Interviewer: The target is the bacterial UPF0102 protein KC653_00345: MKQELGRKGEQAAAAYLVREGFTVLAKNITIRAGEIDLLALAPCGTLVIVEVKTRASQRFGSSLESLSRKKQQSLKRTARILVKKMSWKRAWRIDLIGIDVMNHGRAQLRHIKNVELVH

The starting binder is a nanobody, numbered sequentially along its chain: EVQLVESGGGLVQPGGSLRLSCAASGVTSRVIGTGWFRQAPGKGREFVATHLKIGLFRRTNYADSVKGRFTISRDNAGNSVYLQMNSLRAEDTAVYYCLFVSASGRDPPDVGPYWGQGTQVTVSS

Backbone model:
Amino acid sequence: MKQELGRKGEQAAAAYLVREGFTVLAKNITIRAGEIDLLALAPCGTLVIVEVKTRASQRFGSSLESLSRKKQQSLKRTARILVKKMSWKRAWRIDLIGIDVMNHGRAQLRHIKNVELVH
Amino acid sequence: EVQLVESGGGLVQPGGSLRLSCAASGVTSRVIGTGWFRQAPGKGREFVATHLKIGLFRRTNYADSVKGRFTISRDNAGNSVYLQMNSLRAEDTAVYYCLFVSASGRDPPDVGPYWGQGTQVTVSS
């Protein structure tokens, strides 16, 4: 159940990115360091590692602010390792997409570009 | 100047098969990814299948709507990428574009990704 919600959220995030002119290259990449939800190219050619957070909650909205310091550090490390493994030499960044699914079936999507992650 | 030429599109009945080819020329930088995308009228260019080099291996990724029906492949001897499309459905109707992604490049036109001009696939009774 929880995995199906996350899967639907990732599908919605991918569709959103396409509408915004991104080129989605892959979904659900697993390497030893961790998992990446979406990998895309921004319209400018920047490689974008996208973390997708989906919540089913009676309460609205600060889902994007709930990333723990530990999770932020893990995401940053995994992204750096992935970029190195791809031999990527151009600009790259990390984005966060939050999706809040409410009891009435409504969903809201927030896209935070170029997330500054804590060291 | 990188040029990508798609071929193999056409008109086919539901349940039929097509094989798309994409030939690349003029590629001078390291290619770390190839793929196929499609665009139906009035829609964005949708992810279909990609090959990405990650470490020692290439990782293949498919859109959920084509899994089990489409297969991406690449000619190691040349700069060609293919899409075998089986069990075609009306909703697969679109212009199909191939994609090459280089790991490097600083200025236009070498900022990539590199796109082909597209080939039409029409699935109709």
């Amino acid at each position: 159940m929880k995995q199906e919600l996350g899967r639907k959220g990732e599908q919605a995030a991918a569709a959103y990115l396409v509408r915004e002119g991104f080129t989605v290259l892959a979904k659900n990449i697993t390497i030893r360091a961790g998992e990446i939800d979406l990998l895309a190219l921004a319209p400018c050619g920047t490689l974008v590692i996208v973390e997708v957070k989906t919540r089913a909650s009676q309460r609205f909205g600060s889902s994007l602010e709930s990333l723990s310091r530990k999770k932020q550090q893990s995401l940053k490390r995994t992204a750096r390792i992935l970029v190195k493994k791809m031999s990527w030499k151009r600009a790259w960044r990390i984005d966060l997409i939050g999706i809040d699914v409410m009891n009435h079936g409504r969903a809201q999507l927030r896209h935070i570009k170029n997330v500054e992650l804590v060291h | 100047e990188v040029q990508l030429v798609e071929s193999g599109g056409g008109l086919v009945q539901p349940g039929g098969s097509l094989r798309l080819s994409c030939a690349a020329s003029g590629v001078t930088s390291r290619v770390i990814g190839t793929g196929w995308f499609r665009q139906a009228p009035g829609k964005g260019r949708e992810f279909v299948a990609t090959h990405l080099k990650i470490g020692l291996f290439r990782r293949t990724n498919y859109a959920d709507s084509v899994k089990g029906r489409f297969t991406i492949s690449r000619d190691n001897a040349g700069n060609s990428v293919y899409l075998q499309m089986n069990s075609l459905r009306a909703e697969d109707t679109a212009v199909y574009y191939c994609l090459f992604v280089s790991a490097s490049g600083r200025d236009p036109p070498d900022v990539g990704p590199y796109w082909g001009q597209g080939t039409q696939v029409t699935v109709s009774s």

Where do they meet?

Designer: The nanobody's framework and CDR2 cover the target's strand residues T23 to K27. CDR2 also reaches the target's helical L82 and K85, while CDR3 lies by L41, W88 and R90. All structures and binding effects here are predictions and may be mistaken.

Interviewer: Each round mutates the template, the best design so far. Is S102→T predicted to be neutral for binding?

Designer: Yes, neutral. This CDR3 serine only grazes the target's W88 and R90, and threonine's extra methyl adds no real contact. The template keeps serine.

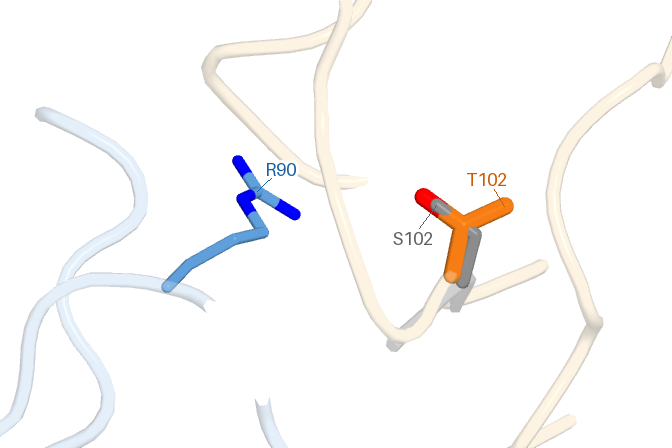
S102→T near the target's R90, with the old side chain gray, the new one orange and target residues blue. In every panel, a dashed line is a polar contact in that particular model; the description keeps to bonds found in a majority of the models.

Interviewer: Is G105→E, also in CDR3, expected to bind more strongly than the template?

Designer: No, equivalently. Glycine hardly reaches the target's R90, whereas glutamate rests against it. The charges are complementary, but no salt bridge appears, and the mutation is not kept.

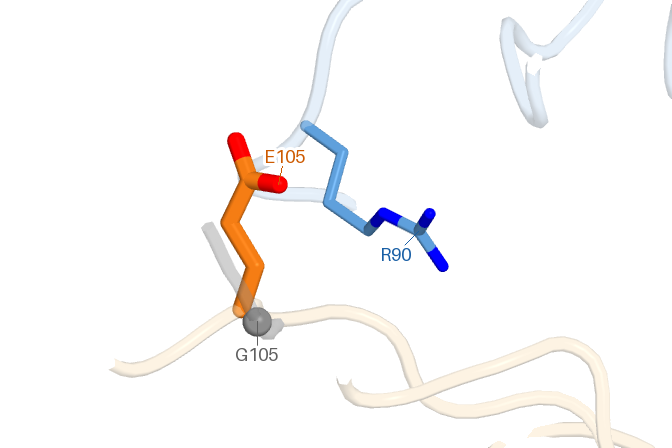
G105→E beside the target's R90.

Interviewer: What does the opposite charge, G105→R, do to predicted affinity?

Designer: It leaves it alone. Arginine merely brushes the target's K89 and R90, perhaps staying too loosely associated for like charges to matter.

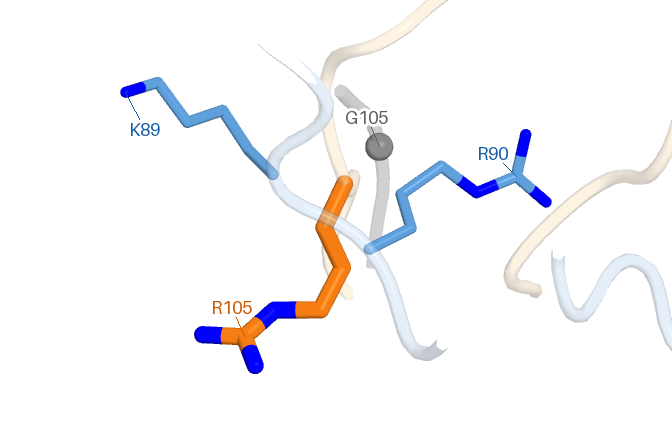
G105→R with the target's K89 and R90.

Interviewer: Does G105→Q hold the target more firmly in the model?

Designer: No, just as firmly. Glutamine leans on the target's R90 as glutamate does. With acidic, basic and uncharged replacements all tying with glycine, this position seems to contribute little, and G105 stays.

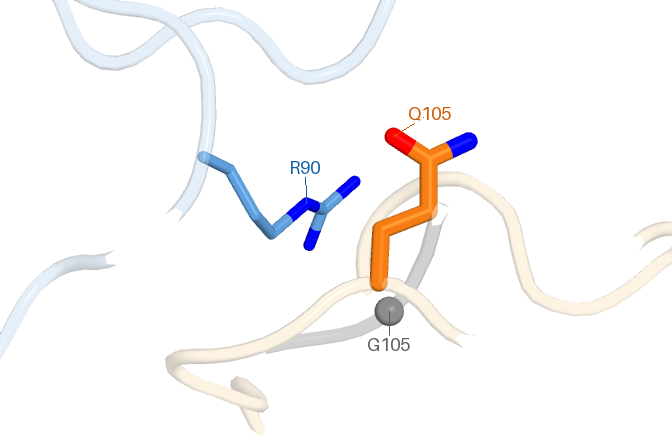
G105→Q next to the target's R90.

Interviewer: Does R59→Y, in CDR2, make a better or worse predicted binder?

Designer: Neither; it stays comparable. Both residues hydrogen-bond to the backbone of the target's T30, so the positive charge looks dispensable. The binder's I54 also picks up the target's M86, without evident benefit. Arginine remains.

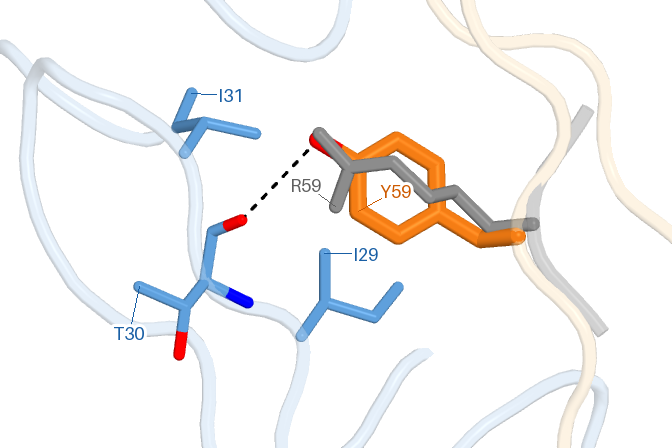
R59→Y alongside the target's I29, T30 and I31.

Interviewer: Is L52→I, in the same loop, a neutral change by prediction?

Designer: No, it's beneficial, and it enters the template. Leucine only skims the target's L25, A26 and L39, while isoleucine, branched closer to the backbone, settles against L25.

The binder also shifts. Its I54 gains the target's M86 and W88, its F47 trades L25 for K27, and its F37 leaves T23 and V24. The gain may owe as much to this reseating as to the local hydrophobic fit.

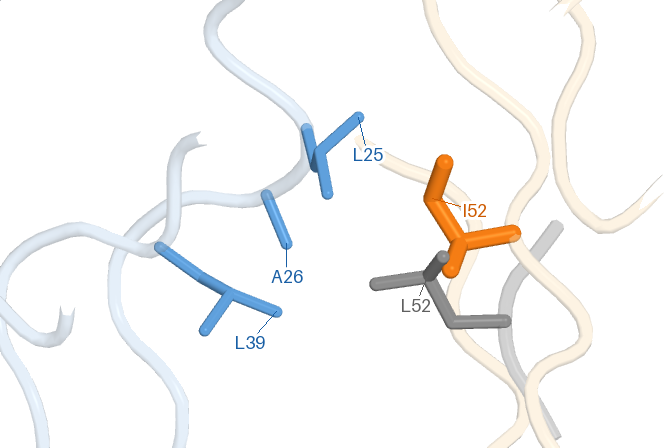
L52→I among the target's L25, A26 and L39.

Interviewer: Is F57→L predicted to be stronger than this new template?

Designer: No, far weaker. This CDR2 ring lies against the target's A26, I29, L82 and M86, a hydrophobic patch joining strand and helix. Leucine loses all that and just brushes T30. The pose moves, and the binder's L56 loses its backbone hydrogen bond to the target's K85. Leucine is probably too small to span the patch, so F57 stays.

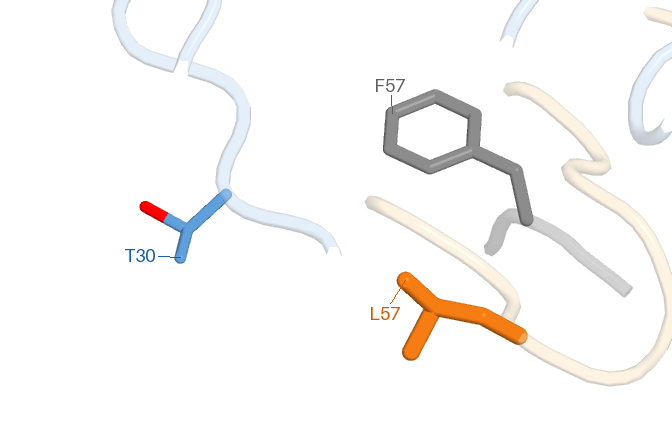
F57→L near the target's T30, with the old binder overlaid on the new pose.

Interviewer: What does I52→M do to computed affinity?

Designer: It reduces it sharply, so isoleucine stays. Methionine still contacts the target's L25, but the binder shifts. Its I54 swaps the target's M86 and W88 for L82 and K85, and its L56 loses the backbone bond to K85. Since leucine also trails isoleucine, I infer that shape matters here beyond hydrophobicity.

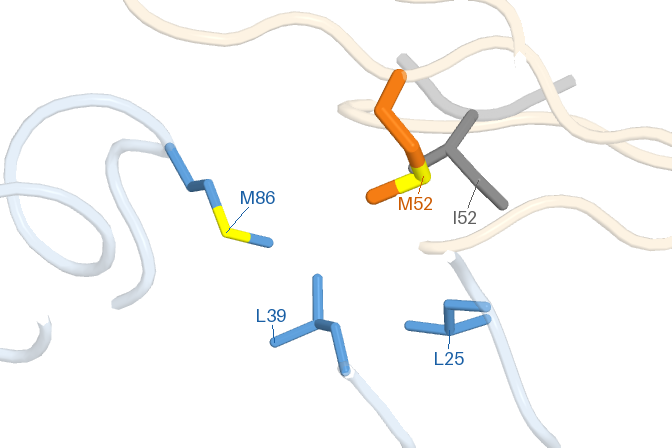
I52→M with the target's L25, L39 and M86.

Interviewer: Does V101→W, in CDR3, give a firmer predicted grip?

Designer: No, a much poorer one, and it is dropped. The template's valine sits at the fringe of the target's T23, L25 and L41. With tryptophan, no reliable binding arrangement emerges. The large ring may not fit, but there are no trustworthy contacts to confirm that.

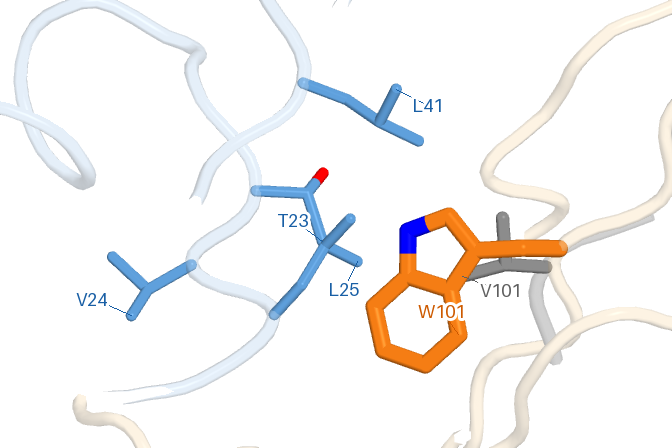
V101→W with the target's T23, V24, L25 and L41.

Interviewer: Is the binder expected to be better or worse with P113→T?

Designer: Better, and the template now carries it along with I52. In CDR3, proline scarcely meets the target's T23, whereas threonine nestles against it. In the framework, F37 regains the target's V24, while D64 loses a hydrogen bond to Q11. Removing proline's rigid ring may let the end of the loop sit more comfortably by the strand.

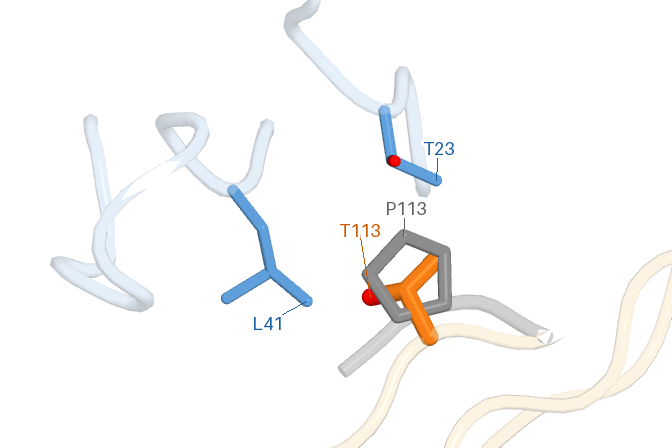
P113→T beside the target's T23 and L41.

Interviewer: Is I52→R neutral in the prediction?

Designer: No, it's severely detrimental and is discarded. Isoleucine's contact with the target's L25 disappears. The binder adopts a different pose, with arginine lying against the target's G21 and hydrogen-bonding to its backbone. A long, charged side chain probably cannot occupy the original hydrophobic seat.

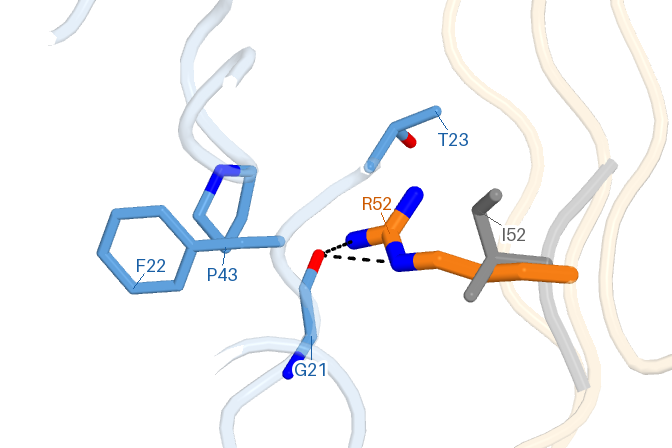
I52→R near the target's G21, F22, T23 and P43, with the old binder overlaid on the new pose.

Interviewer: Is I54→A, in CDR2, a stronger binder in the model?

Designer: No, equivalent. Isoleucine contacts the target's M86 and W88, and alanine retains only M86. The binder's F57 gains packing and a backbone bond with the target's K85, and D64 recovers Q11. Meanwhile the binder's L56 and T113 stop packing against K85 and T23, respectively. These exchanges may cancel out. Bulk at 54 looks optional, though I54 remains.

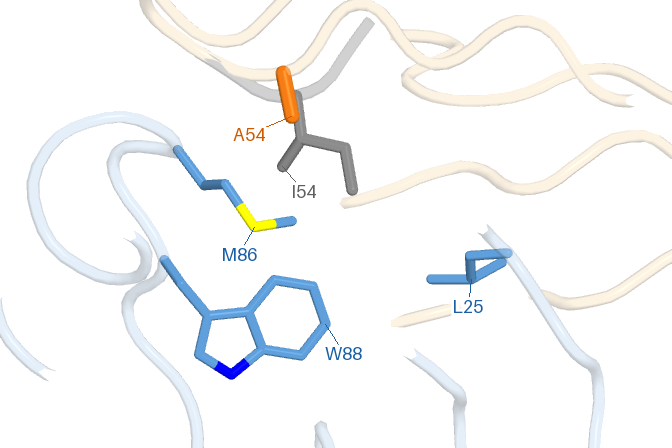
I54→A with the target's L25, M86 and W88.

Interviewer: How does F57→W affect predicted affinity?

Designer: It leaves it about the same. Tryptophan keeps phenylalanine's contacts with the target's I29, L82 and M86 and adds L39 and K85, while the binder's P109 comes away from R90. Set beside leucine, this suggests the patch needs an aromatic ring, and phenylalanine is large enough. The template is unchanged.

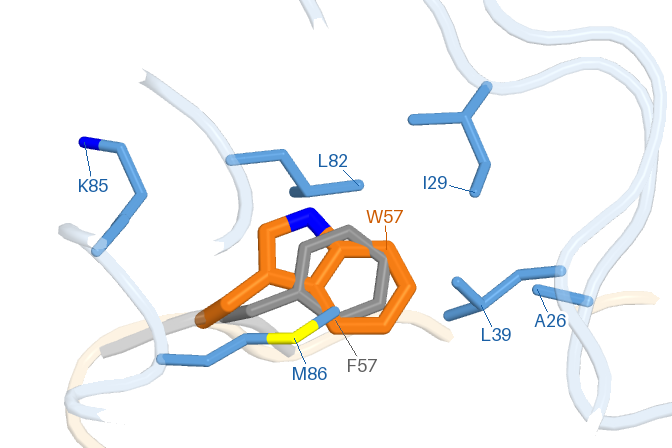
F57→W amid the target's A26, I29, L39, L82, K85 and M86.

Interviewer: Would T113→V be expected to bind more firmly?

Designer: No, just as firmly. Valine has nearly threonine's shape and meets the target's T23 in the same way, so the hydroxyl appears unnecessary. Threonine is retained.

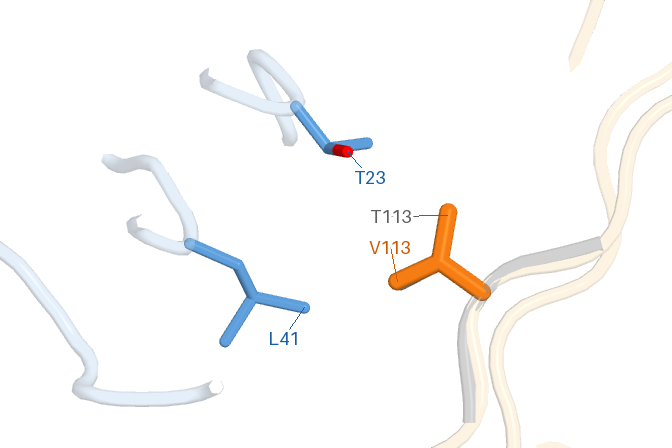
T113→V by the target's T23 and L41.

Interviewer: Does L56→G, in CDR2, make the modelled binder better or worse?

Designer: Neither. Leucine's packing against the target's K85 goes, but the backbone-to-backbone hydrogen bond with that residue survives. Glycine can make that bond too, which probably explains the tolerance. L56 stays.

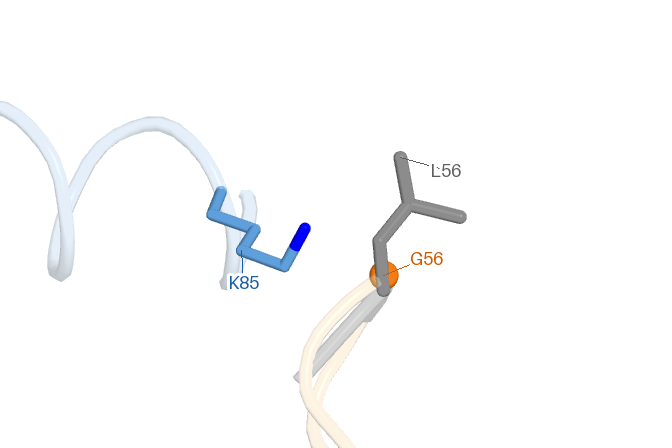
L56→G next to the target's K85.

Interviewer: Is T113→R predicted to be neutral?

Designer: No, it's detrimental, so it is left out. Where threonine simply rests on the target's T23, arginine hydrogen-bonds to it, lies against L41, and bonds to the backbone of A42 and P43. But the pose shifts. The binder's F47 loses the target's V24 and K27, and its I54 loses M86. Despite some new contacts elsewhere, accommodating the long side chain seems to cost more than it returns.

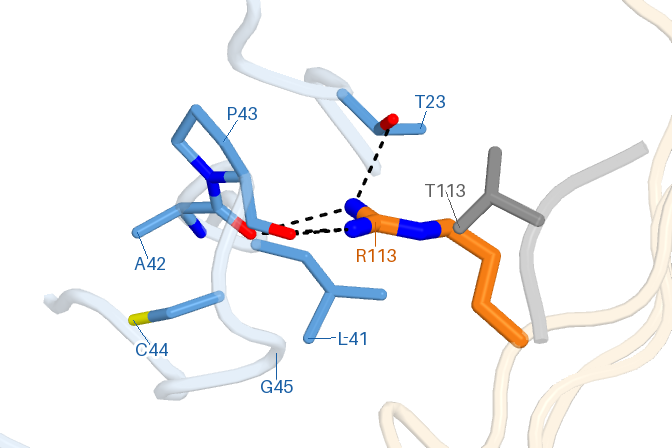
T113→R with the target's T23, L41, A42, P43, C44 and G45.

Interviewer: Is D110→N, in CDR3, computed to be stronger than the template?

Designer: No, equivalent. Both side chains only skirt the target's R90, so removing the charge apparently sacrifices little. The binder's D64 regains its bond to the target's Q11 without a clear advantage, and D110 is kept.

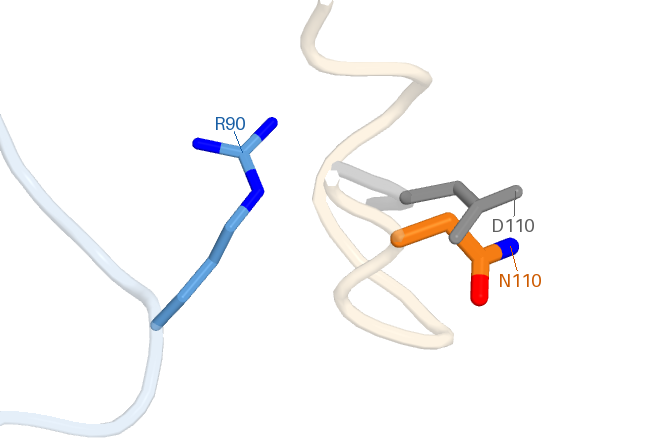
D110→N near the target's R90.

Interviewer: What does T113→D do to expected affinity?

Designer: It leaves it alone. Aspartate replaces threonine's packing on the target's T23 with a hydrogen bond. The binder's D110 forms a salt bridge with the target's R90, P108 meets K89 and W115 meets T23, while P109 loses R90. These changes bring no clear net gain, so threonine stays. Compact side chains of quite different polarity seem to suit this position.

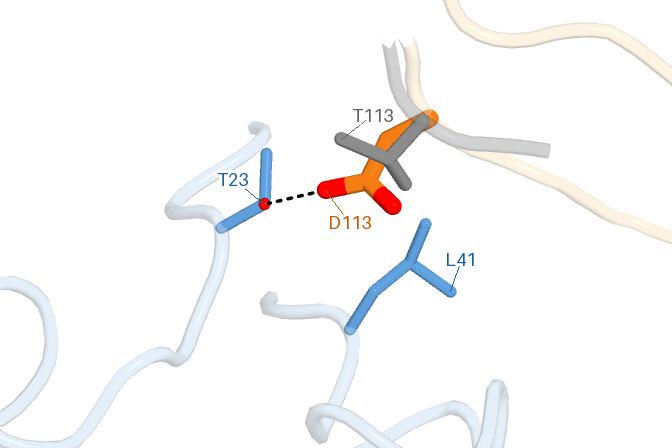
T113→D beside the target's T23 and L41.

Interviewer: Which design comes out best overall?

Designer: The one carrying L52→I/P113→T, which has a confidently modelled interface and is predicted to bind far better than the start: EVQLVESGGGLVQPGGSLRLSCAASGVTSRVIGTGWFRQAPGKGREFVATHIKIGLFRRTNYADSVKGRFTISRDNAGNSVYLQMNSLRAEDTAVYYCLFVSASGRDPPDVGTYWGQGTQVTVSS

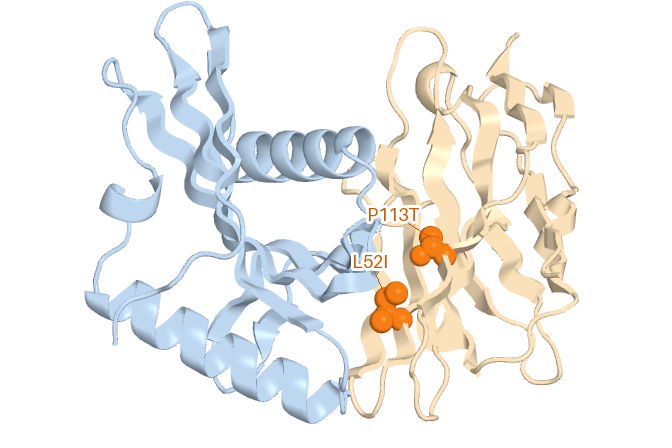
The whole final complex, with the target pale blue, the binder pale orange and the side chains that differ from the start as orange spheres.

Interviewer: So what does this target want from a binder?

Designer: The predictions favor closely fitted hydrophobic contacts from CDR2. That means isoleucine at binder position 52 against the target's L25, and phenylalanine or tryptophan at 57 across I29, L82 and M86. In CDR3, they favor a compact residue at 113 by the target's T23, whether threonine, valine or aspartate.

Around these, the binder's F37 and F47 cover the target's V24, and its T50 and N61 bond to the backbone of L25 and K27, though these positions go unvaried. The backbone bond from binder position 56 to the target's K85 seems more useful than the side chain there. Binder positions 54, 59, 102, 105 and 110 tolerate the replacements tried, with no predicted gain.

The predictions argue against leucine, methionine or arginine at 52, leucine at 57, tryptophan at 101, and proline or arginine at 113. Extra hydrogen bonds are not worth pursuing if they disturb how the rest of the binder sits.